# Substitutions in a minibinder for a Paenibacillus Hpt domain

The target was an Hpt (histidine phosphotransfer) domain-containing protein from an unclassified Paenibacillus, possibly represented here by a single domain. The binder was a 63-residue miniprotein. All structures and outcomes below came from computational prediction, and none was measured in a laboratory.

Target sequence: MSEQDHERMQRILSKTKELFLRDAHSRTDVLLTAIALWEQKEVRHQELVDRVYAFAHSLKGLAYTVGCYEVHHLSEQIDSYSIQHSGAWTELSVNELMAQVHELLAELEREWRKAGLVAEGTA

Starting binder: SNKEYYKRVVKAAFKLFKNEKDLLEELLSFVKKVNVDVLKELLEEAESFEDKKLAEKVKKFIE

Here is the predicted structure of the unmutated complex.
């Protein structure tokens, strides 16, 4: 591959990764709302789990493609855990899932900060 | 070049760039230059509604 082709591919991949991280941020905002409602007992276990699964499943494929490998790994872990417990969610298994979700969100926050996509004041 | 990798990148970009026409077009132009068969196979393999929408955009870059 020529030096010009390498530079062009790197620019495209960098832009794709940026859009992935921005899309992940938007999806995270929706997920955090669902988590808060679940903590307030306004949504059931299954509703939270469905949103967590959709979130992780969408990130799993995209993260690998753009080179966010730890995001991919953690998303795959959540995806697999969700499948193993399909139809059998208890407070214990939901709390275990949420611990994994916390790890994924922490990794996404690291990626957002490295990319300069999150202002210091976002809490 | 890895056709399966480029197919995944194009599909991911289409999903991510629904409102980012310039970036998707830049990617499609690059893939056309590197291996146009990737784009041809995306057209042939389109079955879902979303994949068929991608196929519509890809047709512009095969000519």
């Amino acid at each position: 591959m020529s030096e010009q082709d390498h530079e062009r591919m790197q620019r495209i991949l960098s832009k794709t990764k940026e859009l992935f991280l921005r899309d992940a941020h938007s999806r995270t905002d929706v997920l955090l709302t669902a988590i808060a409602l679940w903590e307030q007992k306004e949504v059931r276990h299954q509703e939270l789990v469905d949103r967590v699964y959709a979130f992780a499943h969408s990130l799993k494929g995209l993260a690998y493609t753009v080179g966010c490998y730890e995001v991919h790994h953690l998303s795959e872990q959540i995806d697999s855990y969700s499948i193993q417990h399909s139809g059998a969610w208890t407070e214990l298994s939901v709390n275990e899932l949420m611990a994994q979700v916390h790890e994924l969100l922490a990794e996404l926050e690291r990626e957002w900060r490295k990319a300069g996509l999150v202002a210091e004041g976002t809490a | 070049s890895n056709k399966e990798y480029y197919k995944r990148v194009v599909k991911a970009a289409f999903k991510l760039f629904k409102n980012e026409k310039d970036l998707l077009e830049e990617l499609l132009s690059f893939v056309k230059k590197v291996n146009v068969d990737v784009l041809k196979e995306l057209l042939e393999e389109a079955e879902s509604f979303e994949d068929k929408k991608l196929a519509e955009k890809v047709k512009k870059f095969i000519e």

The site was mostly helical, comprising the target's N-terminal stretch up to Asp23, together with Leu62 and Thr65. From the binder's first helix, Tyr6 lay against target Met9, Ala12 against Thr65, Leu16 against Phe20, Asp23 and Leu62, and Phe17 against Thr16 and Leu19. Binder Glu20, in a loop, also met Leu19.

From the second helix, Leu23 touched target Lys15, Glu26 and Leu27 touched Ile12, and Phe30 covered Asp5, Arg8, Met9 and Ile12. Salt bridges joined binder Glu26 to target Lys15 and binder Lys33 to target Asp5. Each candidate was made from the best design so far and compared with it.

## Val9Ile/Leu16Trp/Glu26Leu

Probably, Val9Ile/Leu16Trp/Glu26Leu left the binder holding the target less tightly. No reliable bound structure emerged. Binder Val9 had only grazed target Thr65. Tryptophan may have crowded the place of binder Leu16 beside target Phe20 and Leu62, and leucine could not form Glu26's salt bridge to target Lys15, but these effects were not separated. The starting design was retained.

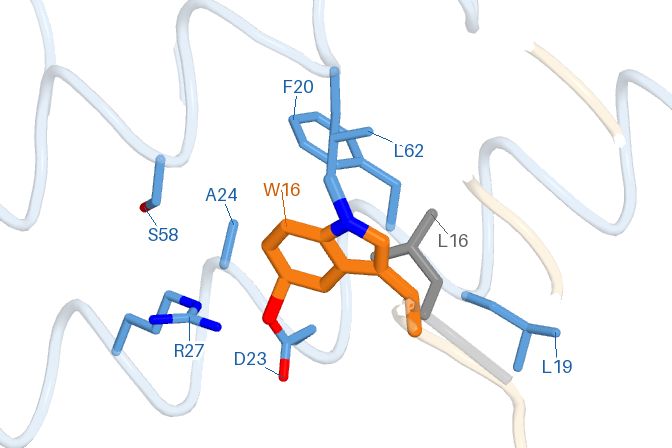
Leu16Trp near target Phe20, Asp23 and Leu62, with the old side chain in gray, the new one in orange and target residues in blue. In every panel, a dashed line is a polar contact in that particular model; the text goes by what most predictions agree on, which may be fewer bonds.

## Tyr6Ala

The Tyr6Ala variant's predicted grip on the target was looser than before, and the candidate was dropped. Binder Tyr6 had rested against target Met9, whereas the alanine variant could not be placed with confidence. Aromatic rings pair well with methionine's sulfur-containing chain, and a methyl group was presumably too short to substitute.

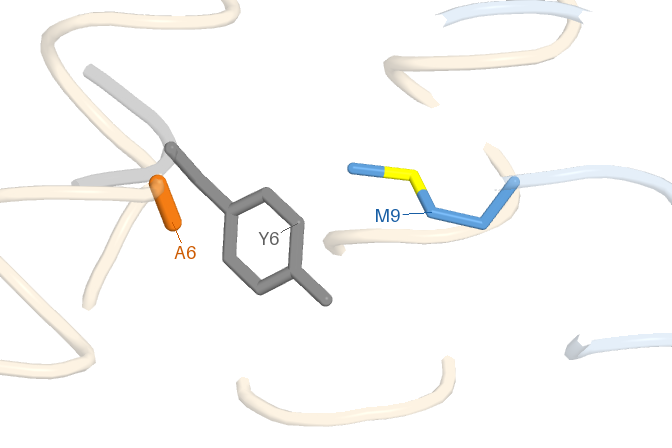
Tyr6Ala beside target Met9.

## Leu16Asn/Leu27Ile/Phe30Glu

Modelled engagement of the target by the Leu16Asn/Leu27Ile/Phe30Glu variant waned. Its position on the target was uncertain, and it was discarded. Polar side chains had replaced binder Leu16, which met target Phe20 and Leu62, and Phe30, which covered Met9 and Ile12. Burying polar groups is costly, a plausible explanation, although the reshaping of binder Leu27 beside target Ile12 may also have contributed.

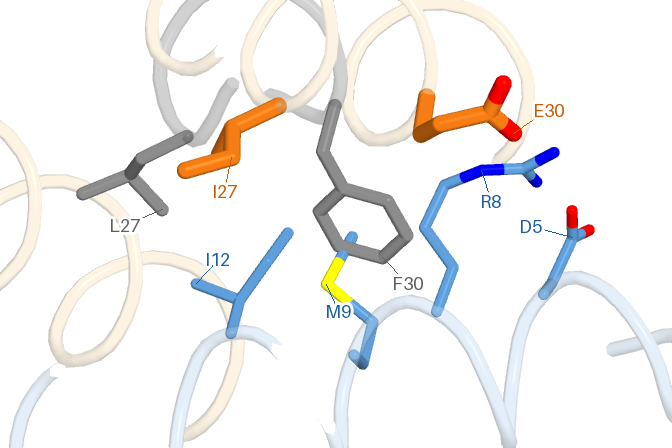
Phe30Glu and Leu27Ile near target Asp5, Arg8, Met9 and Ile12.

## Val9Ile

Val9Ile was predicted to leave the binder holding the target about as tightly. Valine had brushed target Thr65, and the longer isoleucine settled against Leu13. Binder Phe30 gained target Met1 but lost Arg8 and Ile12, while binder Leu16 lost Asp23. These changes may have offset one another, and the starting design stayed in place.

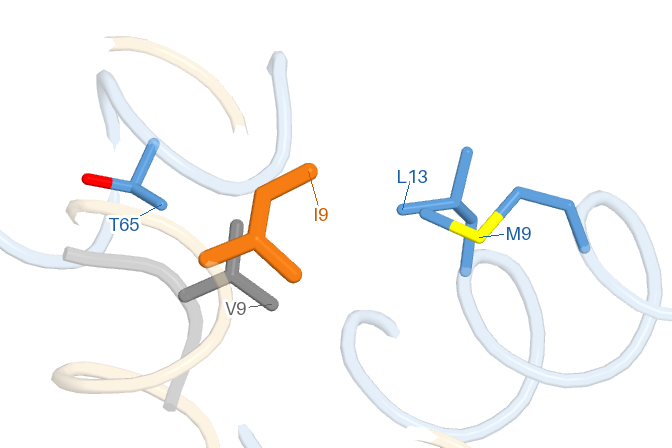
Val9Ile with target Met9, Leu13 and Thr65.

## Tyr5Arg

The Tyr5Arg variant's computed grip was far tighter than before. Binder Tyr5 had only skimmed target Met9, Leu13 and Thr65, and arginine kept just a faint contact with Leu13. Elsewhere, binder Ala13 and Leu16 gained target Thr16 and binder Phe17 gained target Lys15, while the Leu16 contact with target Asp23 and the Glu20 contact with target Leu19 disappeared.

Arginine's own contacts did not explain the gain. Replacing a poorly engaged ring with a flexible, solvent-compatible side chain may have let the first helix seat better. This candidate became the best design so far.

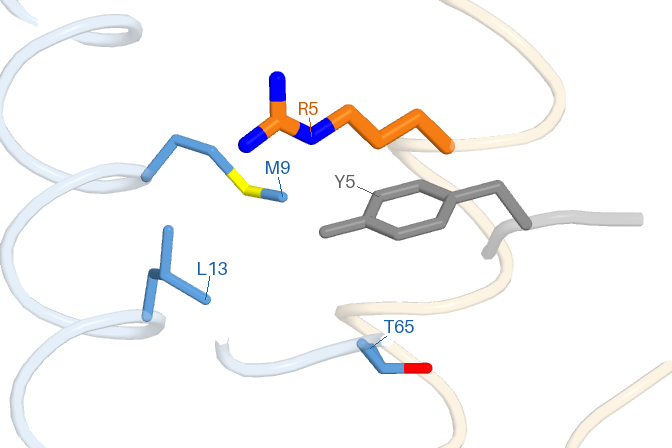
Tyr5Arg near target Met9, Leu13 and Thr65.

## Arg8Leu/Phe17Leu/Phe30Ile

Predicted engagement by the Arg8Leu/Phe17Leu/Phe30Ile variant fell sharply. Binder position 8 remained marginal to target Thr65. Phe17 had packed against target Ile12, Lys15, Thr16 and Leu19, which leucine only brushed, and isoleucine at binder position 30 kept Arg8 and Met9 but lost Asp5 and Ile12. Binder Tyr6 and Val9 also left target Met9, although Leu27 reached it and Ala12 met Thr65. The smaller side chains probably covered less surface than the rings, and the candidate was rejected.

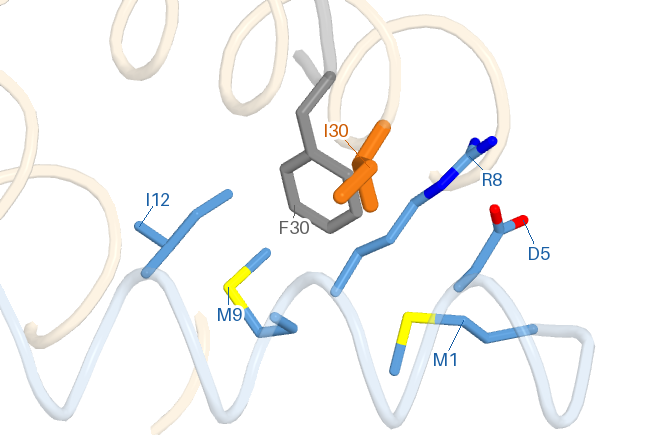
Phe30Ile among target Met1, Asp5, Arg8, Met9 and Ile12.

## Val9Ile on the Tyr5Arg design

Probably, Val9Ile left this binder holding the target much less tightly. Binder Val9 by now lay against target Met9 and Leu13, whereas isoleucine met Leu13 and Thr65. Binder Ala13 lost target Thr16, Phe17 lost Lys15, and Phe30 lost Ile12. The extra carbon may have disturbed the seating that accompanied Tyr5Arg, so a previously neutral substitution was costly here. It was not kept.

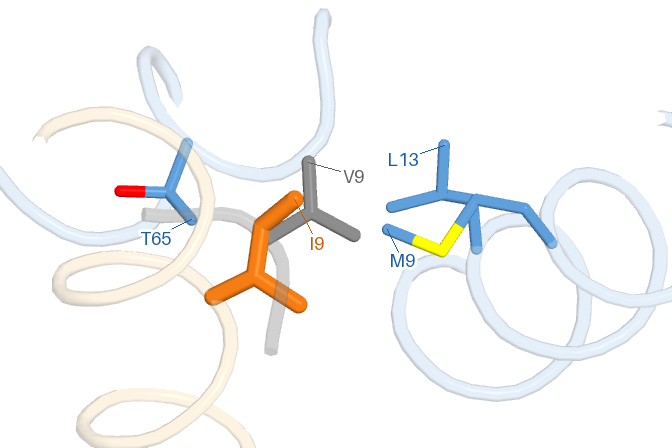
Val9Ile in the Tyr5Arg design, with target Met9, Leu13 and Thr65.

## Ala12Leu

The Ala12Leu variant's expected grip was far looser than before. Binder Ala12 had lightly touched target Thr16, Leu62 and Thr65, and with leucine no dependable bound arrangement was found. The light contact probably reflected a narrow gap between helices with little room for a larger side chain. Alanine was retained.

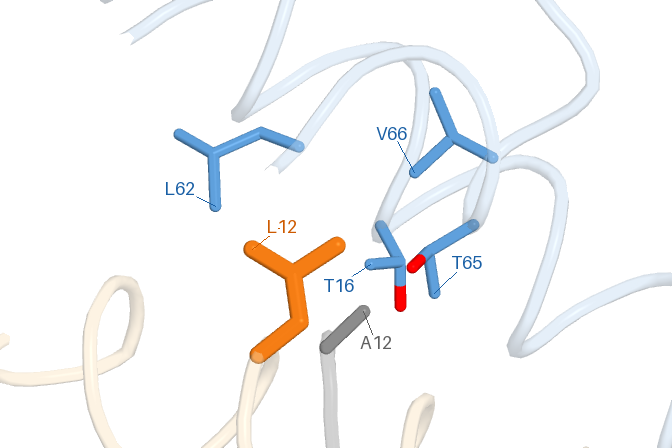
Ala12Leu near target Thr16, Leu62, Thr65 and Val66.

## Leu23Ile

Modelled engagement by the Leu23Ile variant declined steeply. Binder Leu23 had lain against target Lys15, but the variant bound in a different orientation, with isoleucine on target Leu19 and Asp23. The isomers are similarly hydrophobic, so shape was the likelier cause: isoleucine branches nearer the backbone and is less suited to a helix. The candidate was set aside.

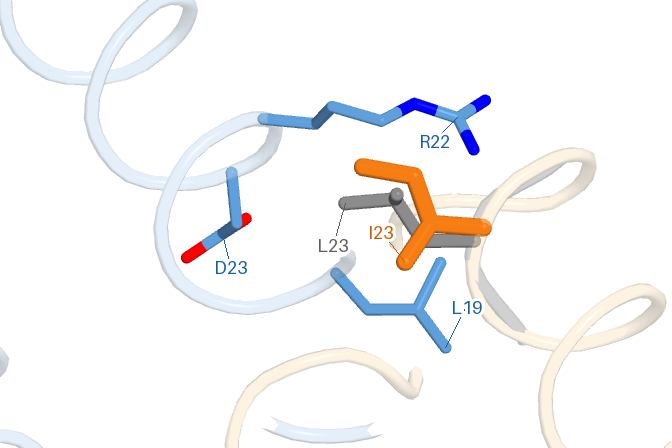
Leu23Ile with target Leu19, Arg22 and Asp23, the old binder superimposed on the new pose.

## Arg5Lys/Leu16Trp/Leu23Phe

Arg5Lys/Leu16Trp/Leu23Phe was predicted to leave the binder holding the target much less tightly. Binder Lys5 sat more firmly on target Leu13 than arginine had. Trp16 kept target Leu62 but exchanged Thr16, Leu19 and Phe20 for the polar Asp23, Arg27 and Ser58. Phe23 spread from target Lys15 onto Ile12, Thr16 and Leu19.

Binder Phe17 reached target Phe20 and Leu62, while Val9 lost Met9 and Leu13 and Ala13 lost Thr16. The added bulk may have pushed the binder out of register, despite the new contacts. None of these substitutions was kept.

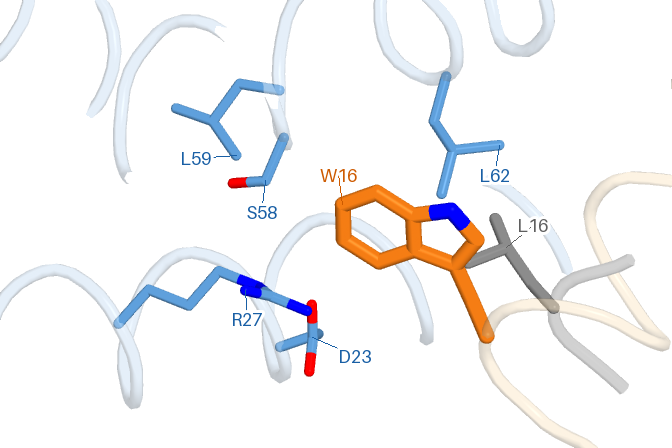
Leu16Trp with target Asp23, Arg27, Ser58, Leu59 and Leu62, the old binder superimposed on the new pose.

## Leu16Met/Phe17Ile/Val34Ile

The Leu16Met/Phe17Ile/Val34Ile variant's computed grip was far looser than before. Binder Met16 kept target Thr16, Leu19 and Phe20 but lost Leu62. Ile17 only grazed Thr16 and Leu19 and gave up the ring's contacts with Ile12 and Lys15. Binder position 34 stayed on target Met1. A new salt bridge from binder Glu26 to target Arg11 and a Val9 contact with target Thr65 apparently did not compensate, and the candidate was dropped.

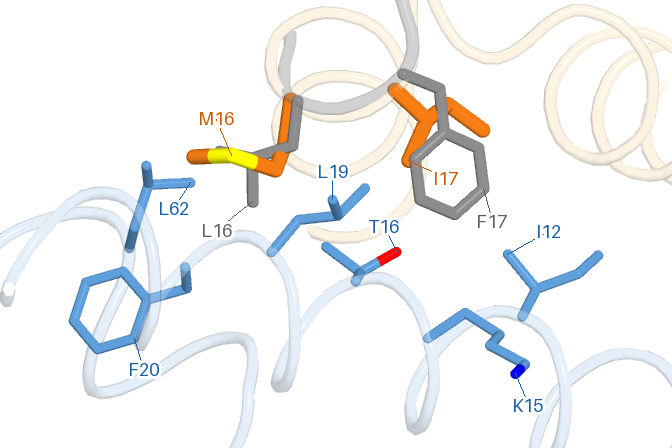
Leu16Met and Phe17Ile with target Ile12, Lys15, Thr16, Leu19, Phe20 and Leu62.

## Leu16Met

Predicted engagement by the Leu16Met variant intensified. Methionine met the same target residues as leucine, namely Thr16, Leu19, Phe20 and Leu62, and binder Ala13 lost Thr16, so the contacts alone did not explain the gain. The flexible, unbranched chain may have fitted this hydrophobic patch better. The result also pointed to Phe17Ile, or possibly Val34Ile, as the source of the preceding loss. This candidate became the best design so far.

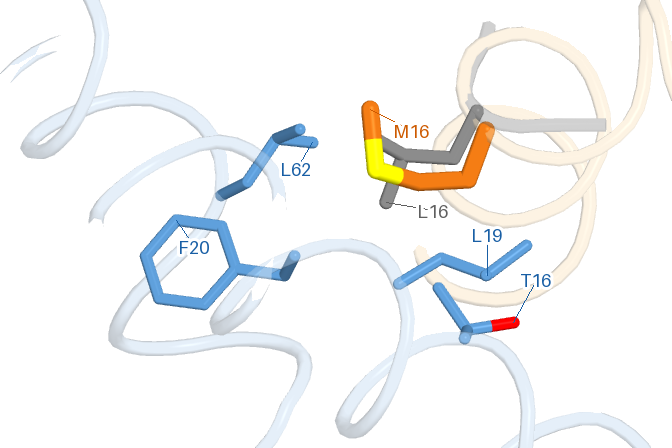
Leu16Met with target Thr16, Leu19, Phe20 and Leu62.

## Val9Ile/Lys15Tyr/Lys21Pro

Probably, Val9Ile/Lys15Tyr/Lys21Pro left the binder holding the target more tightly. Binder Ile9 kept valine's contacts with target Met9 and Leu13. Binder Lys15 had made no lasting contact, whereas tyrosine reached target Leu62, plausibly extending the hydrophobic interface. Position 21 remained off the target, though proline may have stabilized the start of the second helix. No substitution could be credited alone, and all were carried forward in the new best design so far.

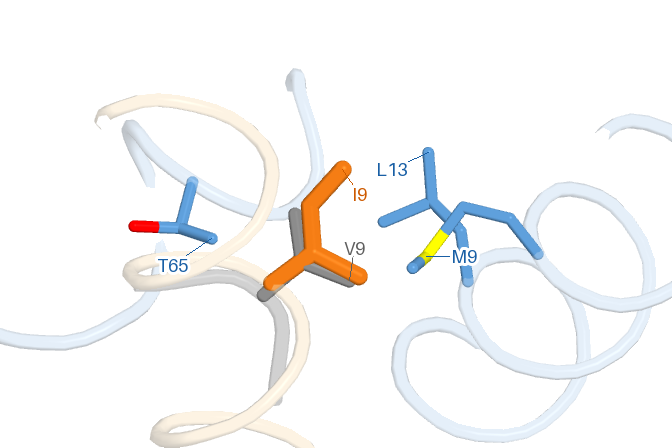
Val9Ile against target Met9 and Leu13, with Thr65 also drawn.

## Asn35Phe

The Asn35Phe variant's predicted grip was essentially no tighter or looser than before. Binder Asn35, in a loop, had no persistent target contact. Phenylalanine reached target Met1 and Met9, and binder Tyr6 gained a hydrogen bond to target His6. Contacts beside a probably mobile terminus may have been worth little, and asparagine was retained.

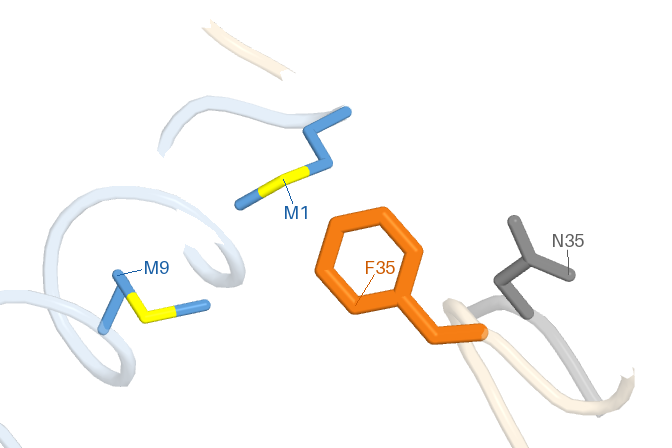
Asn35Phe beside target Met1 and Met9.

## Ala12Arg/Leu23Ser/Phe30Leu

Computed engagement by the Ala12Arg/Leu23Ser/Phe30Leu variant weakened greatly. Binder position 12 moved from target Thr65 to Leu62, Ser23 scarcely reached target Lys15, and Leu30 kept phenylalanine's partners. Binder Ile9 lost target Met9, Tyr15 lost Leu62, and Met16 lost Thr16.

Salt bridges formed from binder Glu20 to target Lys15 and from binder Glu26 to target Arg11, as did a hydrogen bond from binder Ser29 to target Arg8. These apparently did not offset the lost packing. Crowding at position 12 would agree with Ala12Leu, but was not isolated. The candidate was rejected.

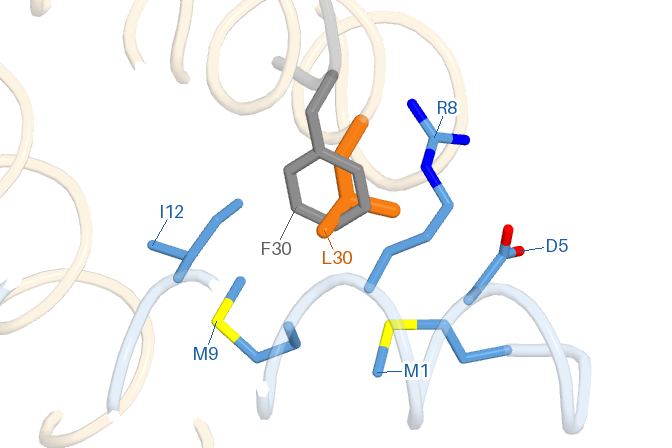
Phe30Leu among target Met1, Asp5, Arg8, Met9 and Ile12.

## Met16Leu/Leu23Lys/Leu27Val

Met16Leu/Leu23Lys/Leu27Val was expected to leave the binder holding the target much less tightly. No credible complex was obtained. Leucine reversed the earlier gain beside target Phe20 and Leu62, lysine put a like charge where binder Leu23 had met target Lys15, and valine shortened the side chain facing target Ile12. Each could have contributed, and none was kept.

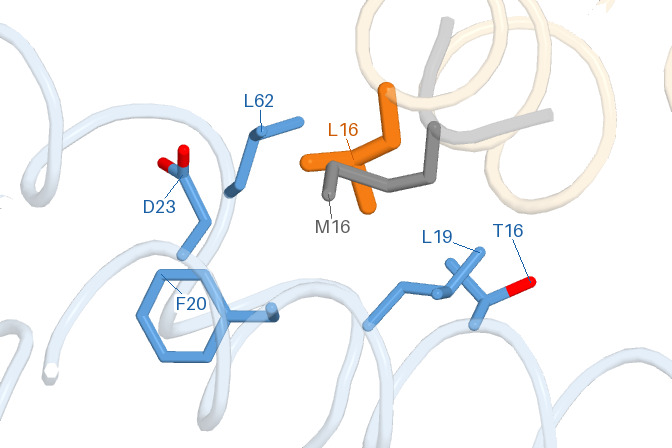
Met16Leu near target Thr16, Leu19, Phe20, Asp23 and Leu62.

## The final design

The best design overall carried Tyr5Arg/Val9Ile/Lys15Tyr/Leu16Met/Lys21Pro. It was predicted to bind far more tightly than the starting design, through a confidently modelled interface.

Final binder: SNKERYKRIVKAAFYMFKNEPDLLEELLSFVKKVNVDVLKELLEEAESFEDKKLAEKVKKFIE

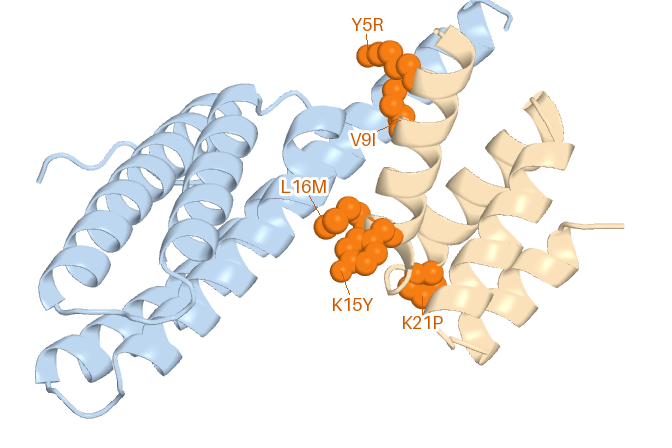
The final complex, with the target in pale blue, the binder in pale orange and the side chains that differ from the start as orange spheres.

## What the target wants from a binder

The predictions favored closely fitted hydrophobic packing from both binder helices. They supported an aromatic ring at binder position 6 against target Met9, and methionine at 16 against target Thr16, Leu19, Phe20 and Leu62. Phenylalanine appeared preferable at 17, over target Ile12, Lys15 and Leu19, and at 30, over target Asp5, Arg8, Met9 and Ile12, although these rings were replaced only in combinations. Leucine was favored at 23 against target Lys15 and, more tentatively, at 27 against target Ile12.

Binder position 12, facing target Thr65, did best as a small alanine, and position 5 did better as arginine than as tyrosine. Tyr15 on target Leu62 and Pro21 helped only as part of a set with Ile9, whose effect depended on its surroundings. Binder Lys33 paired with target Asp5 while lying near the like charge of Arg8, but was never varied.

The predictions argued against bulk at binder position 12, tryptophan at 16, smaller replacements for the interface rings, and polar residues at the hydrophobic positions. Extra salt bridges and peripheral contacts brought no evident benefit, and the favored designs preserved the central packing.